Designing a minibinder for a RovC-like DNA-binding domain

The target is a protein from Alphaproteobacteria that contains a DNA-binding domain like that of the T6SS transcription factor RovC. The site is a largely nonpolar helical surface, bordered by charged residues and the target's N-terminal loop.

Target sequence: MSKPELNPEIADDVPWSETITDYDERHLIVYLRLLDAVAAGASDEAMSRTVLGIDPTREAERARNALASHLRRARWMSEKGYRHLLNAGAH

Starting binder, 67 residues: LREMLERVLKMNIPQLEIAVRDFDRALKEFERQGKPDSPAGFASLMGDIVAHFHLLNLKKLAREANQ

The predicted pose of the binder on its target:
């Protein structure tokens, strides 16, 4: 299993999978930071800039797409995916 | 590692809030010392991460149950 990274590189889009990927394993902390920011009421622009490191005024489309895909993945991770860390080979 | 994660998944919300409270401090320590290289250090990091996800999940479920 790949170790989580504090400042991993951010892909423009998170490929969807029904299982945890190597990308997910490196980005677990990013997902948590995004979910905490949503709960705190942070704007999309703030999350893109501070969590993803993408400037929404310079790269609006990239920021929007990257944020949307990472948030979707983070929500799946908090609802279901994190349990797969115990049992990656269940199905 | 698996036994630690199984224990985390049995925790209730107050227990998880205690476990997660120091997450920011643990991340800063991780940053200062670098990635954990020992099996014990890795297990501790993963336990904190899973506890954080589990707390978020349980809080979401609790909100939905109270609707």
């Amino acid at each position: 299993m790949s170790k989580p990274e504090l400042n991993p590189e951010i892909a423009d889009d998170v490929p969807w999978s029904e299982t945890i990927t190597d990308y997910d394993e490196r980005h677990l902390i990013v997902y948590l930071r995004l979910l905490d920011a949503v709960a705190a009421g942070a704007s999309d622009e703030a999350m893109s800039r501070t969590v993803l490191g993408i400037d929404p005024t310079r790269e609006a489309e990239r920021a929007r797409n990257a944020l949307a895909s990472h948030l979707r993945r983070a929500r799946w991770m908090s609802e279901k995916g994190y349990r797969h860390l115990l049992n990656a080979g269940a199905h | 590692l698996r036994e630690m994660l199984e224990r985390v998944l049995k925790m209730n919300i107050p227990q998880l809030e205690i476990a997660v409270r120091d997450f920011d401090r643990a991340l800063k320590e991780f940053e200062r010392q670098g990635k954990p290289d020992s099996p014990a250090g890795f297990a501790s990091l993963m336990g904190d991460i899973v506890a954080h996800f589990h707390l978020l999940n349980l809080k979401k479920l609790a909100r939905e149950a109270n609707q």

All structures and binding effects described here are computed, and none has been measured. The binder's third helix lies across the site, supported by helices 1 and 2. Each variant is made from the best design so far, the incumbent, and compared with it. Edits always name binder residues.

1. Binder Leu56, in helix 3, rests against target Leu35. What happens when L56I moves the side chain's branch closer to the backbone? Prediction: The variant ties with the incumbent in silico and is not kept. Ile56 meets the same leucine, suggesting that either shape suits this nonpolar contact.

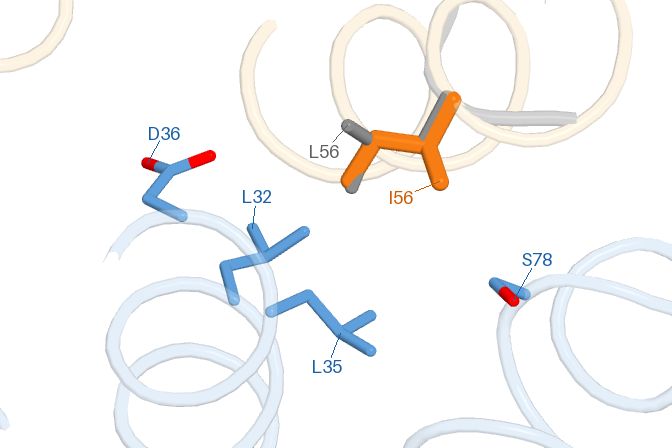
L56I is shown near target Leu32, Leu35 and Asp36, with the old side chain gray, the new one orange and target residues blue. Throughout, dashed lines are the polar contacts of just the one model drawn; the discussion ignores those that don't recur across predictions.

2. Binder Glu6 touches target Leu86, binder Phe42 meets target Met1 and Lys3, and binder Phe53 nestles among target Leu28, Tyr31, Leu32, Leu35, Met77, Ser78 and Tyr82. How do E6D, F42Y and F53I fare together? Prediction: They underperform severely in silico, and no reliable bound arrangement emerges. Isoleucine may underfill the pocket that held the ring, although the three effects cannot be separated.

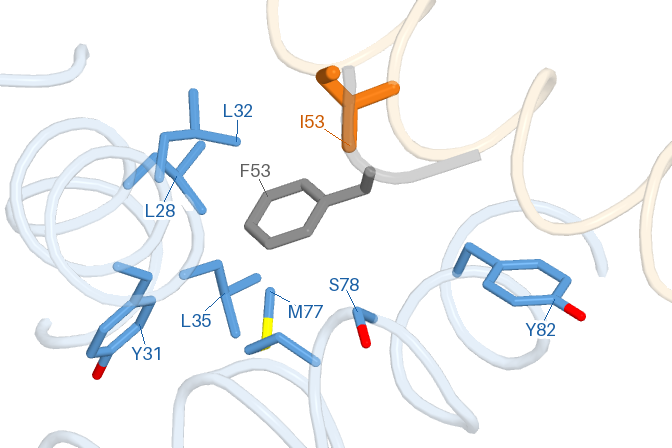
F53I is shown among target Leu28, Tyr31, Leu32, Met77 and Tyr82.

3. In helix 3, binder Leu45 lies on target Pro4. What does L45R do by putting a charge there? Prediction: In silico, this variant underperforms by a wide margin. Its placement on the target is uncertain, but a plausible reason is that the nonpolar proline ring suits leucine better than a side chain that needs water or a countercharge.

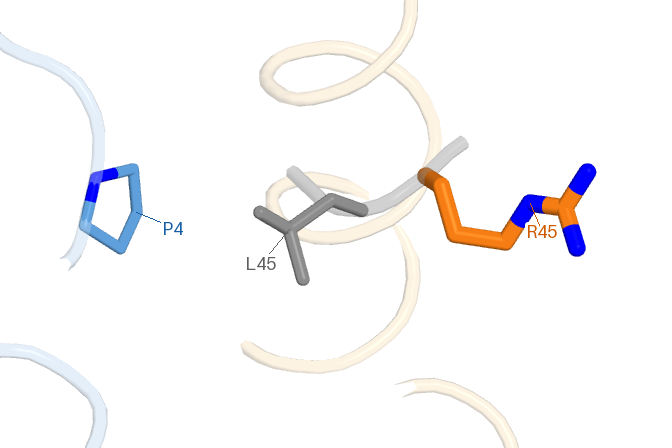
L45R is overlaid on the incumbent's pose beside target Pro4.

4. Binder Leu27 contacts target Leu6 and Ile29, binder Phe30 shares that leucine, and binder Asn57 leans on target Tyr82 and hydrogen bonds to it. What follows from L27R, F30G and N57D? Prediction: The trio greatly underperforms in silico, with no dependable model of the complex. Lost nonpolar surface, added charges and a glycine that could loosen helix 2 are all possible causes.

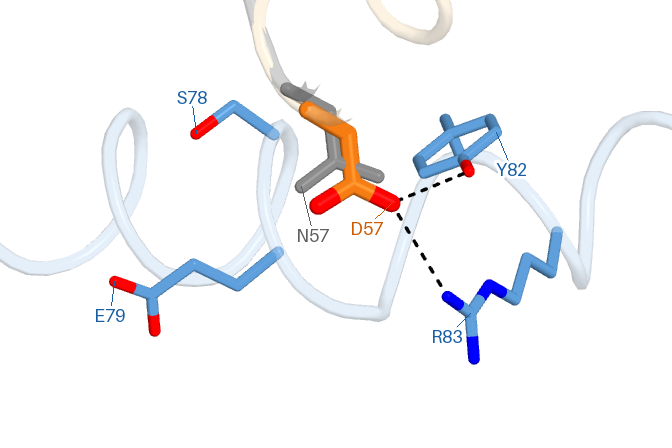
N57D appears with target Ser78, Glu79, Tyr82 and Arg83.

5. Binder His54 also sits against target Tyr82 and shares a hydrogen bond with it. How does the purely nonpolar replacement H54I compare? Prediction: It underperforms the incumbent heavily in silico. The binder can no longer be placed with confidence, which suggests that histidine's polar nitrogens, its flat shape or both matter here.

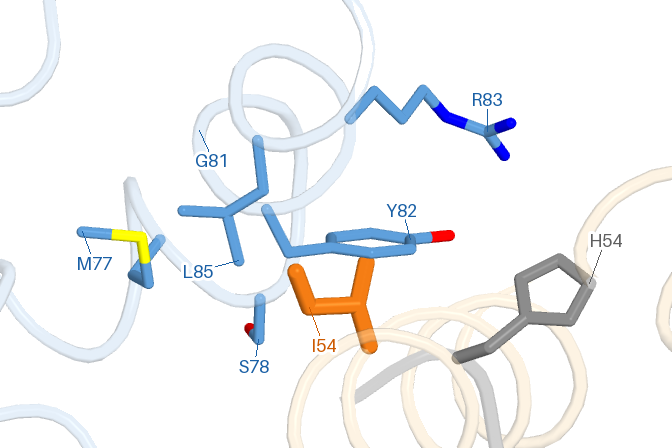
H54I is superimposed on the incumbent's pose near target Ser78, Tyr82 and Leu85.

6. On helix 1, binder Glu6 lies against target Leu86. What comes of reversing its charge with E6K? Prediction: Essentially nothing changes in silico, so the incumbent stays. Lys6 only grazes the leucine, implying that neither this contact nor the sign of the charge counts for much.

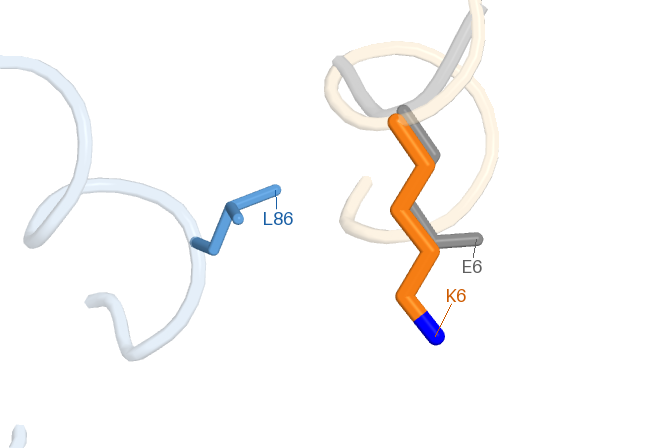
E6K is drawn beside target Leu86.

7. Binder Glu31, in helix 2, touches target Leu6. What if E31D shortens the side chain but keeps its charge? Prediction: The two designs are about level in silico, and the edit is dropped. Asp31 still reaches the leucine, so length seems unimportant here. Elsewhere, binder Val50 settles against target Leu85 without evident benefit.

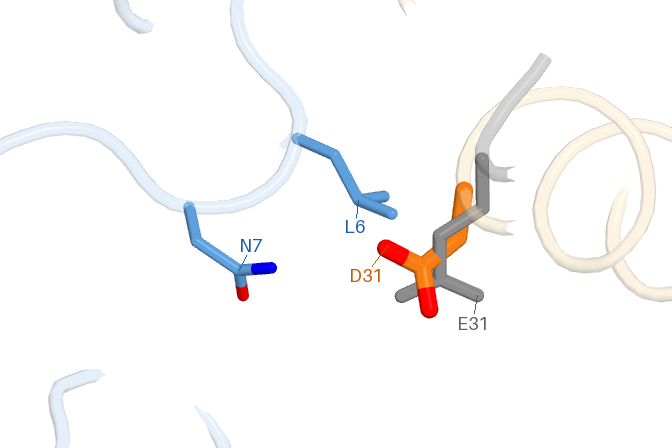
E31D is shown with target Leu6 and Asn7.

8. Recall that binder Asn57 both touches and hydrogen bonds to target Tyr82. Where does N57F leave the design? Prediction: It is on a par with the incumbent in silico and is not adopted. Phe57 cannot make the hydrogen bond, but it lies against target Glu79 and Tyr82, and that broader contact may compensate.

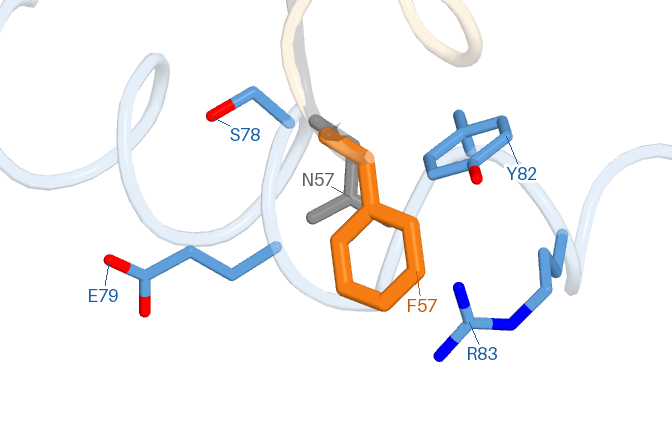
N57F is seen near target Glu79 and Tyr82.

9. Binder Leu5, in helix 1, rests on target Leu86. What is the effect of a larger, aromatic side chain, L5Y? Prediction: The result is a draw in silico, and leucine stays. Tyr5 spans target Leu85 and Leu86, while binder Met46 loses touch with the former, so one contact may simply replace another.

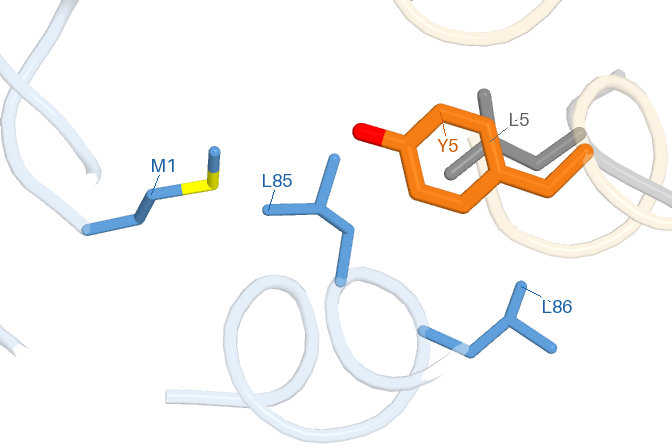
L5Y appears with target Met1, Leu85 and Leu86.

10. Binder Arg2 skims target Leu86, binder Phe30 covers target Leu6, and binder Asn57 hydrogen bonds to target Tyr82. What should we expect from R2L, F30A and N57Y? Prediction: The combination underperforms in silico. Leu2 engages target Leu86 and Tyr57 meets target Glu79 and Tyr82, but Ala30 has no lasting contact and binder Leu27 leaves target Ile29. Since position 57 accepted a ring in variant 8, weaker support from helix 2 is a reasonable, unproven explanation.

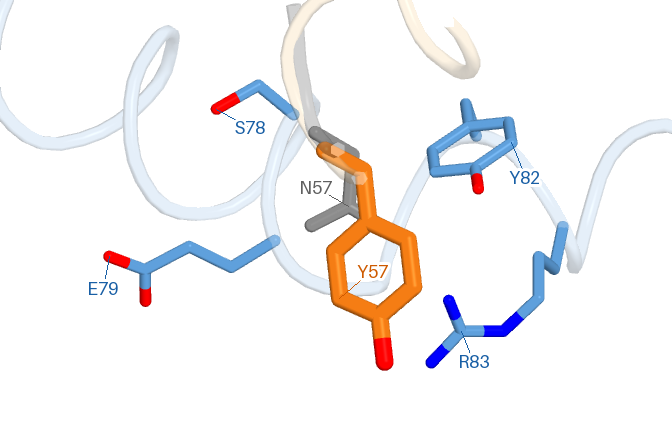
N57Y is shown beside target Glu79, Tyr82 and Arg83.

11. Binder Glu31 touches target Leu6, binder Phe42 lies along target Met1 and Lys3, and binder Leu56 meets target Leu35. How do E31K, F42Y and L56I compare? Prediction: They roughly match the incumbent in silico and are not retained. Lys31 and Ile56 keep their partners, Tyr42 adds target Pro4, and binder Val50 gains target Leu85. Perhaps offsetting this, binder Pro36 loses its backbone hydrogen bond to target Lys3, and binder Met46 leaves target Met1. Tolerance of F42Y here casts more suspicion on F53I in variant 2.

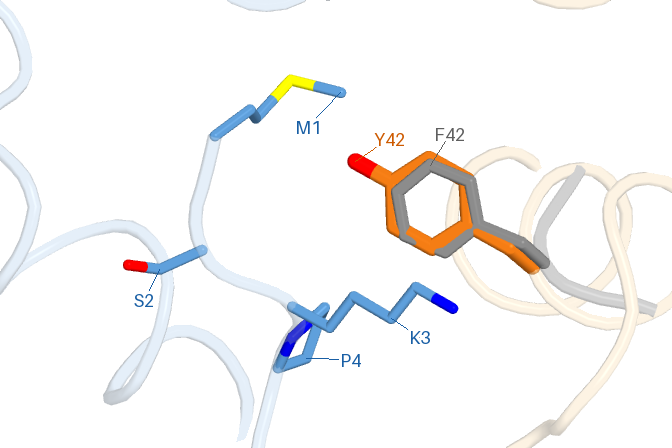
F42Y is drawn along target Met1, Ser2, Lys3 and Pro4.

12. Binder Leu9 contacts target Tyr82 and Leu86, binder Val50 just brushes target Tyr82 and Leu85, and binder Leu56 rests on target Leu35. What do L9Y, V50I and L56K bring? Prediction: This variant underperforms in silico. Ile50 sits on target Leu85, and Lys56 keeps its leucine contact while adding a salt bridge to target Asp36. Tyr9 trades target Tyr82 for Arg83. That shift, or the cost of a charge beside leucine, may outweigh the gains.

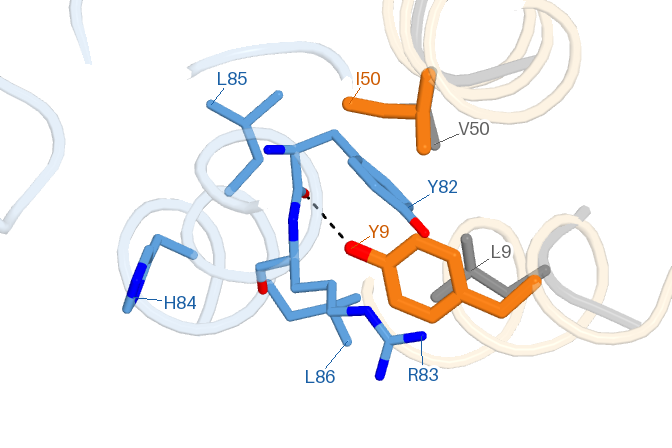
L9Y and V50I are shown with target Tyr82, Arg83, Leu85 and Leu86.

13. Binder Lys35, in a loop, forms a salt bridge with target Glu5, and binder Val50 hardly reaches target Tyr82 and Leu85. Binder His52 touches target Leu32 and hydrogen bonds to target Asp36. What about K35E, V50F and H52R? Prediction: There is little difference in silico, and the incumbent stands. Phe50 covers target Tyr82, Leu85 and Leu86, while binder Arg52 and Glu31 form salt bridges with target Asp36 and Arg33, respectively. However, Glu35 faces a like charge, and binder Leu9, Pro36 and Phe53 lose contacts. The effects may cancel.

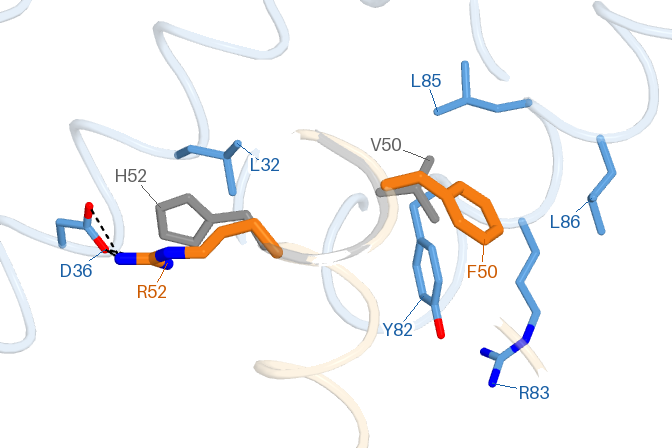
V50F and H52R appear with target Leu32, Asp36, Tyr82, Leu85 and Leu86.

14. Binder Met46 reaches target Met1, Pro4, Leu28 and Leu85. How does the short, acidic replacement M46D perform? Prediction: In silico it underperforms the incumbent. Asp46 retains only target Met1, and binder Pro36, Phe42 and Leu45 lose contacts with the target's N-terminal loop. A carboxylate probably suits this oily patch poorly, and a new salt bridge from binder Glu31 to target Arg33 does not make up for it.

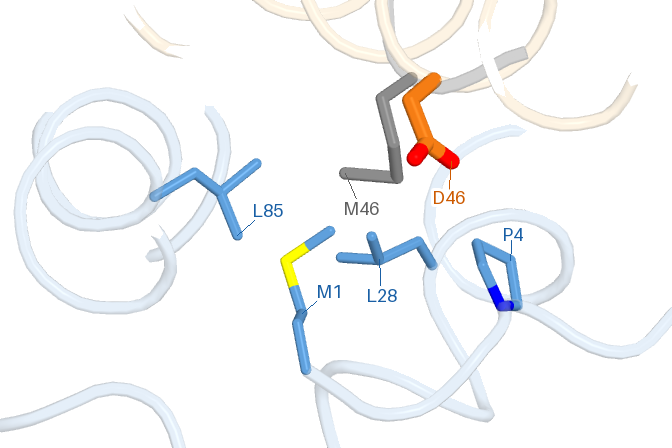
M46D is seen among target Met1, Pro4, Leu28 and Leu85.

15. Binder Glu31 touches target Leu6, binder Lys35 pairs with target Glu5, and binder Leu56 meets target Leu35. What results from E31R, K35V and L56I? Prediction: The variant outperforms the incumbent in silico, and all three edits carry forward. Arg31 keeps its leucine contact despite the like charge of target Arg33 nearby, and Ile56 keeps its own. Val35 lies against target Lys3 in place of the salt bridge, and binder Val50 gains target Leu85. Added nonpolar contact may help, but no single edit can be credited, and L56I alone was neutral.

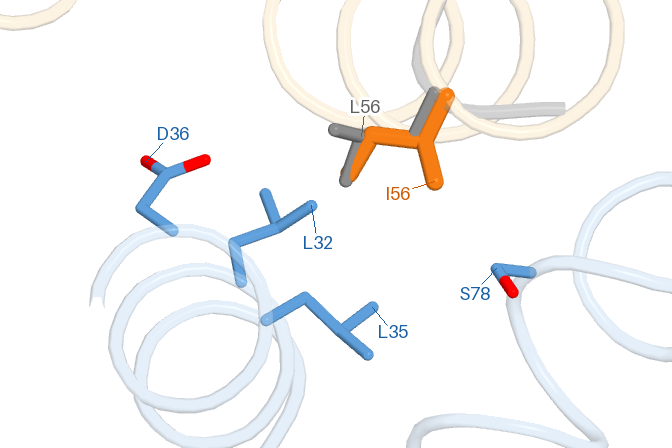
L56I is drawn near target Leu32, Leu35, Asp36 and Ser78.

16. Binder Leu5 now touches target Leu85 and Leu86, binder Phe53 fills the pocket between the target's helices, and binder His54 hydrogen bonds to target Tyr82. How do L5V, F53Y and H54D fare? Prediction: They underperform sharply in silico, leaving no trustworthy bound structure. A buried hydroxyl at position 53 or the loss of histidine could be responsible, the latter being consistent with variant 5.

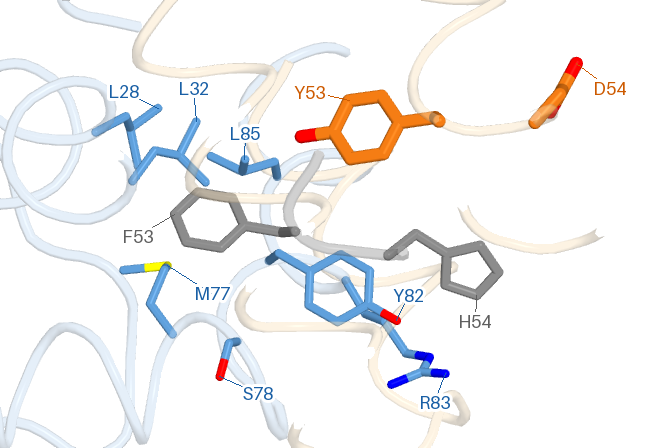
F53Y and H54D are overlaid on the incumbent's pose near target Leu28, Leu32, Met77 and Tyr82.

17. Binder Asp48, in helix 3, makes no consistent contact with the target. What happens with D48Y? Prediction: It outperforms the incumbent by a wide margin in silico and takes its place. Tyr48 only brushes target Leu32, while binder Phe23, Leu27 and Arg31 part from target Leu32, Ile29 and Leu6, respectively. The contacts do not explain the gain. Aspartate is a poor helix former, so its removal might steady the binder, but that is conjecture.

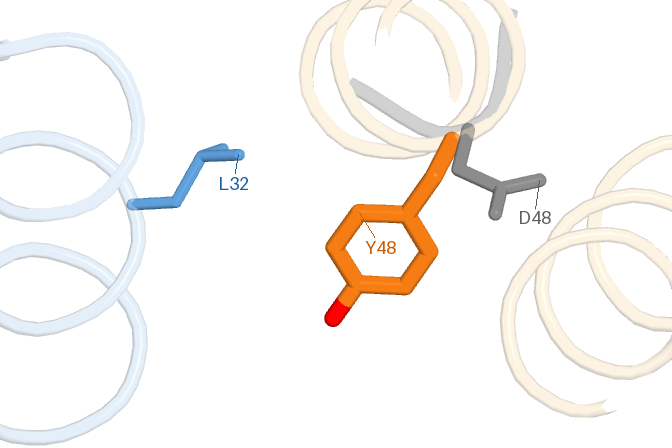
D48Y is shown beside target Leu32.

Variant 17 is the best design overall, carrying E31R, K35V, D48Y and L56I. It far outperforms the start in silico, and its interface is modelled with confidence.

Final sequence: LREMLERVLKMNIPQLEIAVRDFDRALKEFRRQGVPDSPAGFASLMGYIVAHFHLINLKKLAREANQ

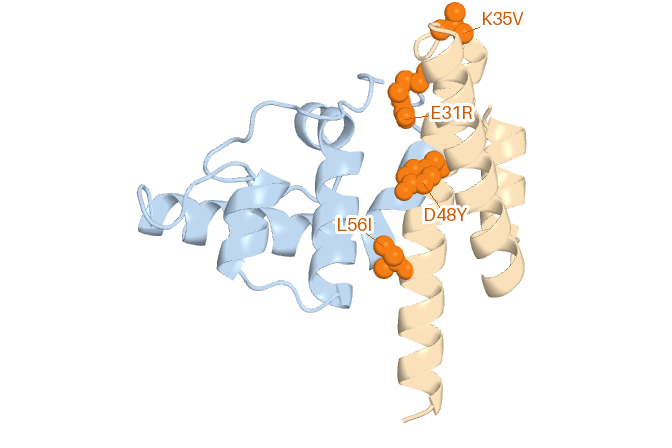
The whole final complex shows the target in pale blue, the binder in pale orange and the side chains changed from the start as orange spheres.

What, then, does this target want from a binder? The predictions favor an interface carried by helix 3, with phenylalanine at binder position 53 in the nonpolar pocket and histidine at 54 against target Tyr82. They favor nonpolar side chains at 45 and 46, which join binder Ile49 around target Pro4. At the rim, binder His52 and Lys60 make polar links to target Asp36 and Glu79, while binder Leu5 and Leu9 cover target Leu86. Binder position 56 accepts leucine or isoleucine, and 57 accepts asparagine or phenylalanine.

The predictions also favor tyrosine over aspartate at binder position 48, and Arg31, Val35 and Ile56 as a set. They argue against arginine at 45, aspartate at 46 and isoleucine at 54. Less certainly, because those edits came in groups, they discourage replacing binder Phe53 or trimming binder Phe30. Extra contacts or salt bridges alone do not ensure stronger predicted binding.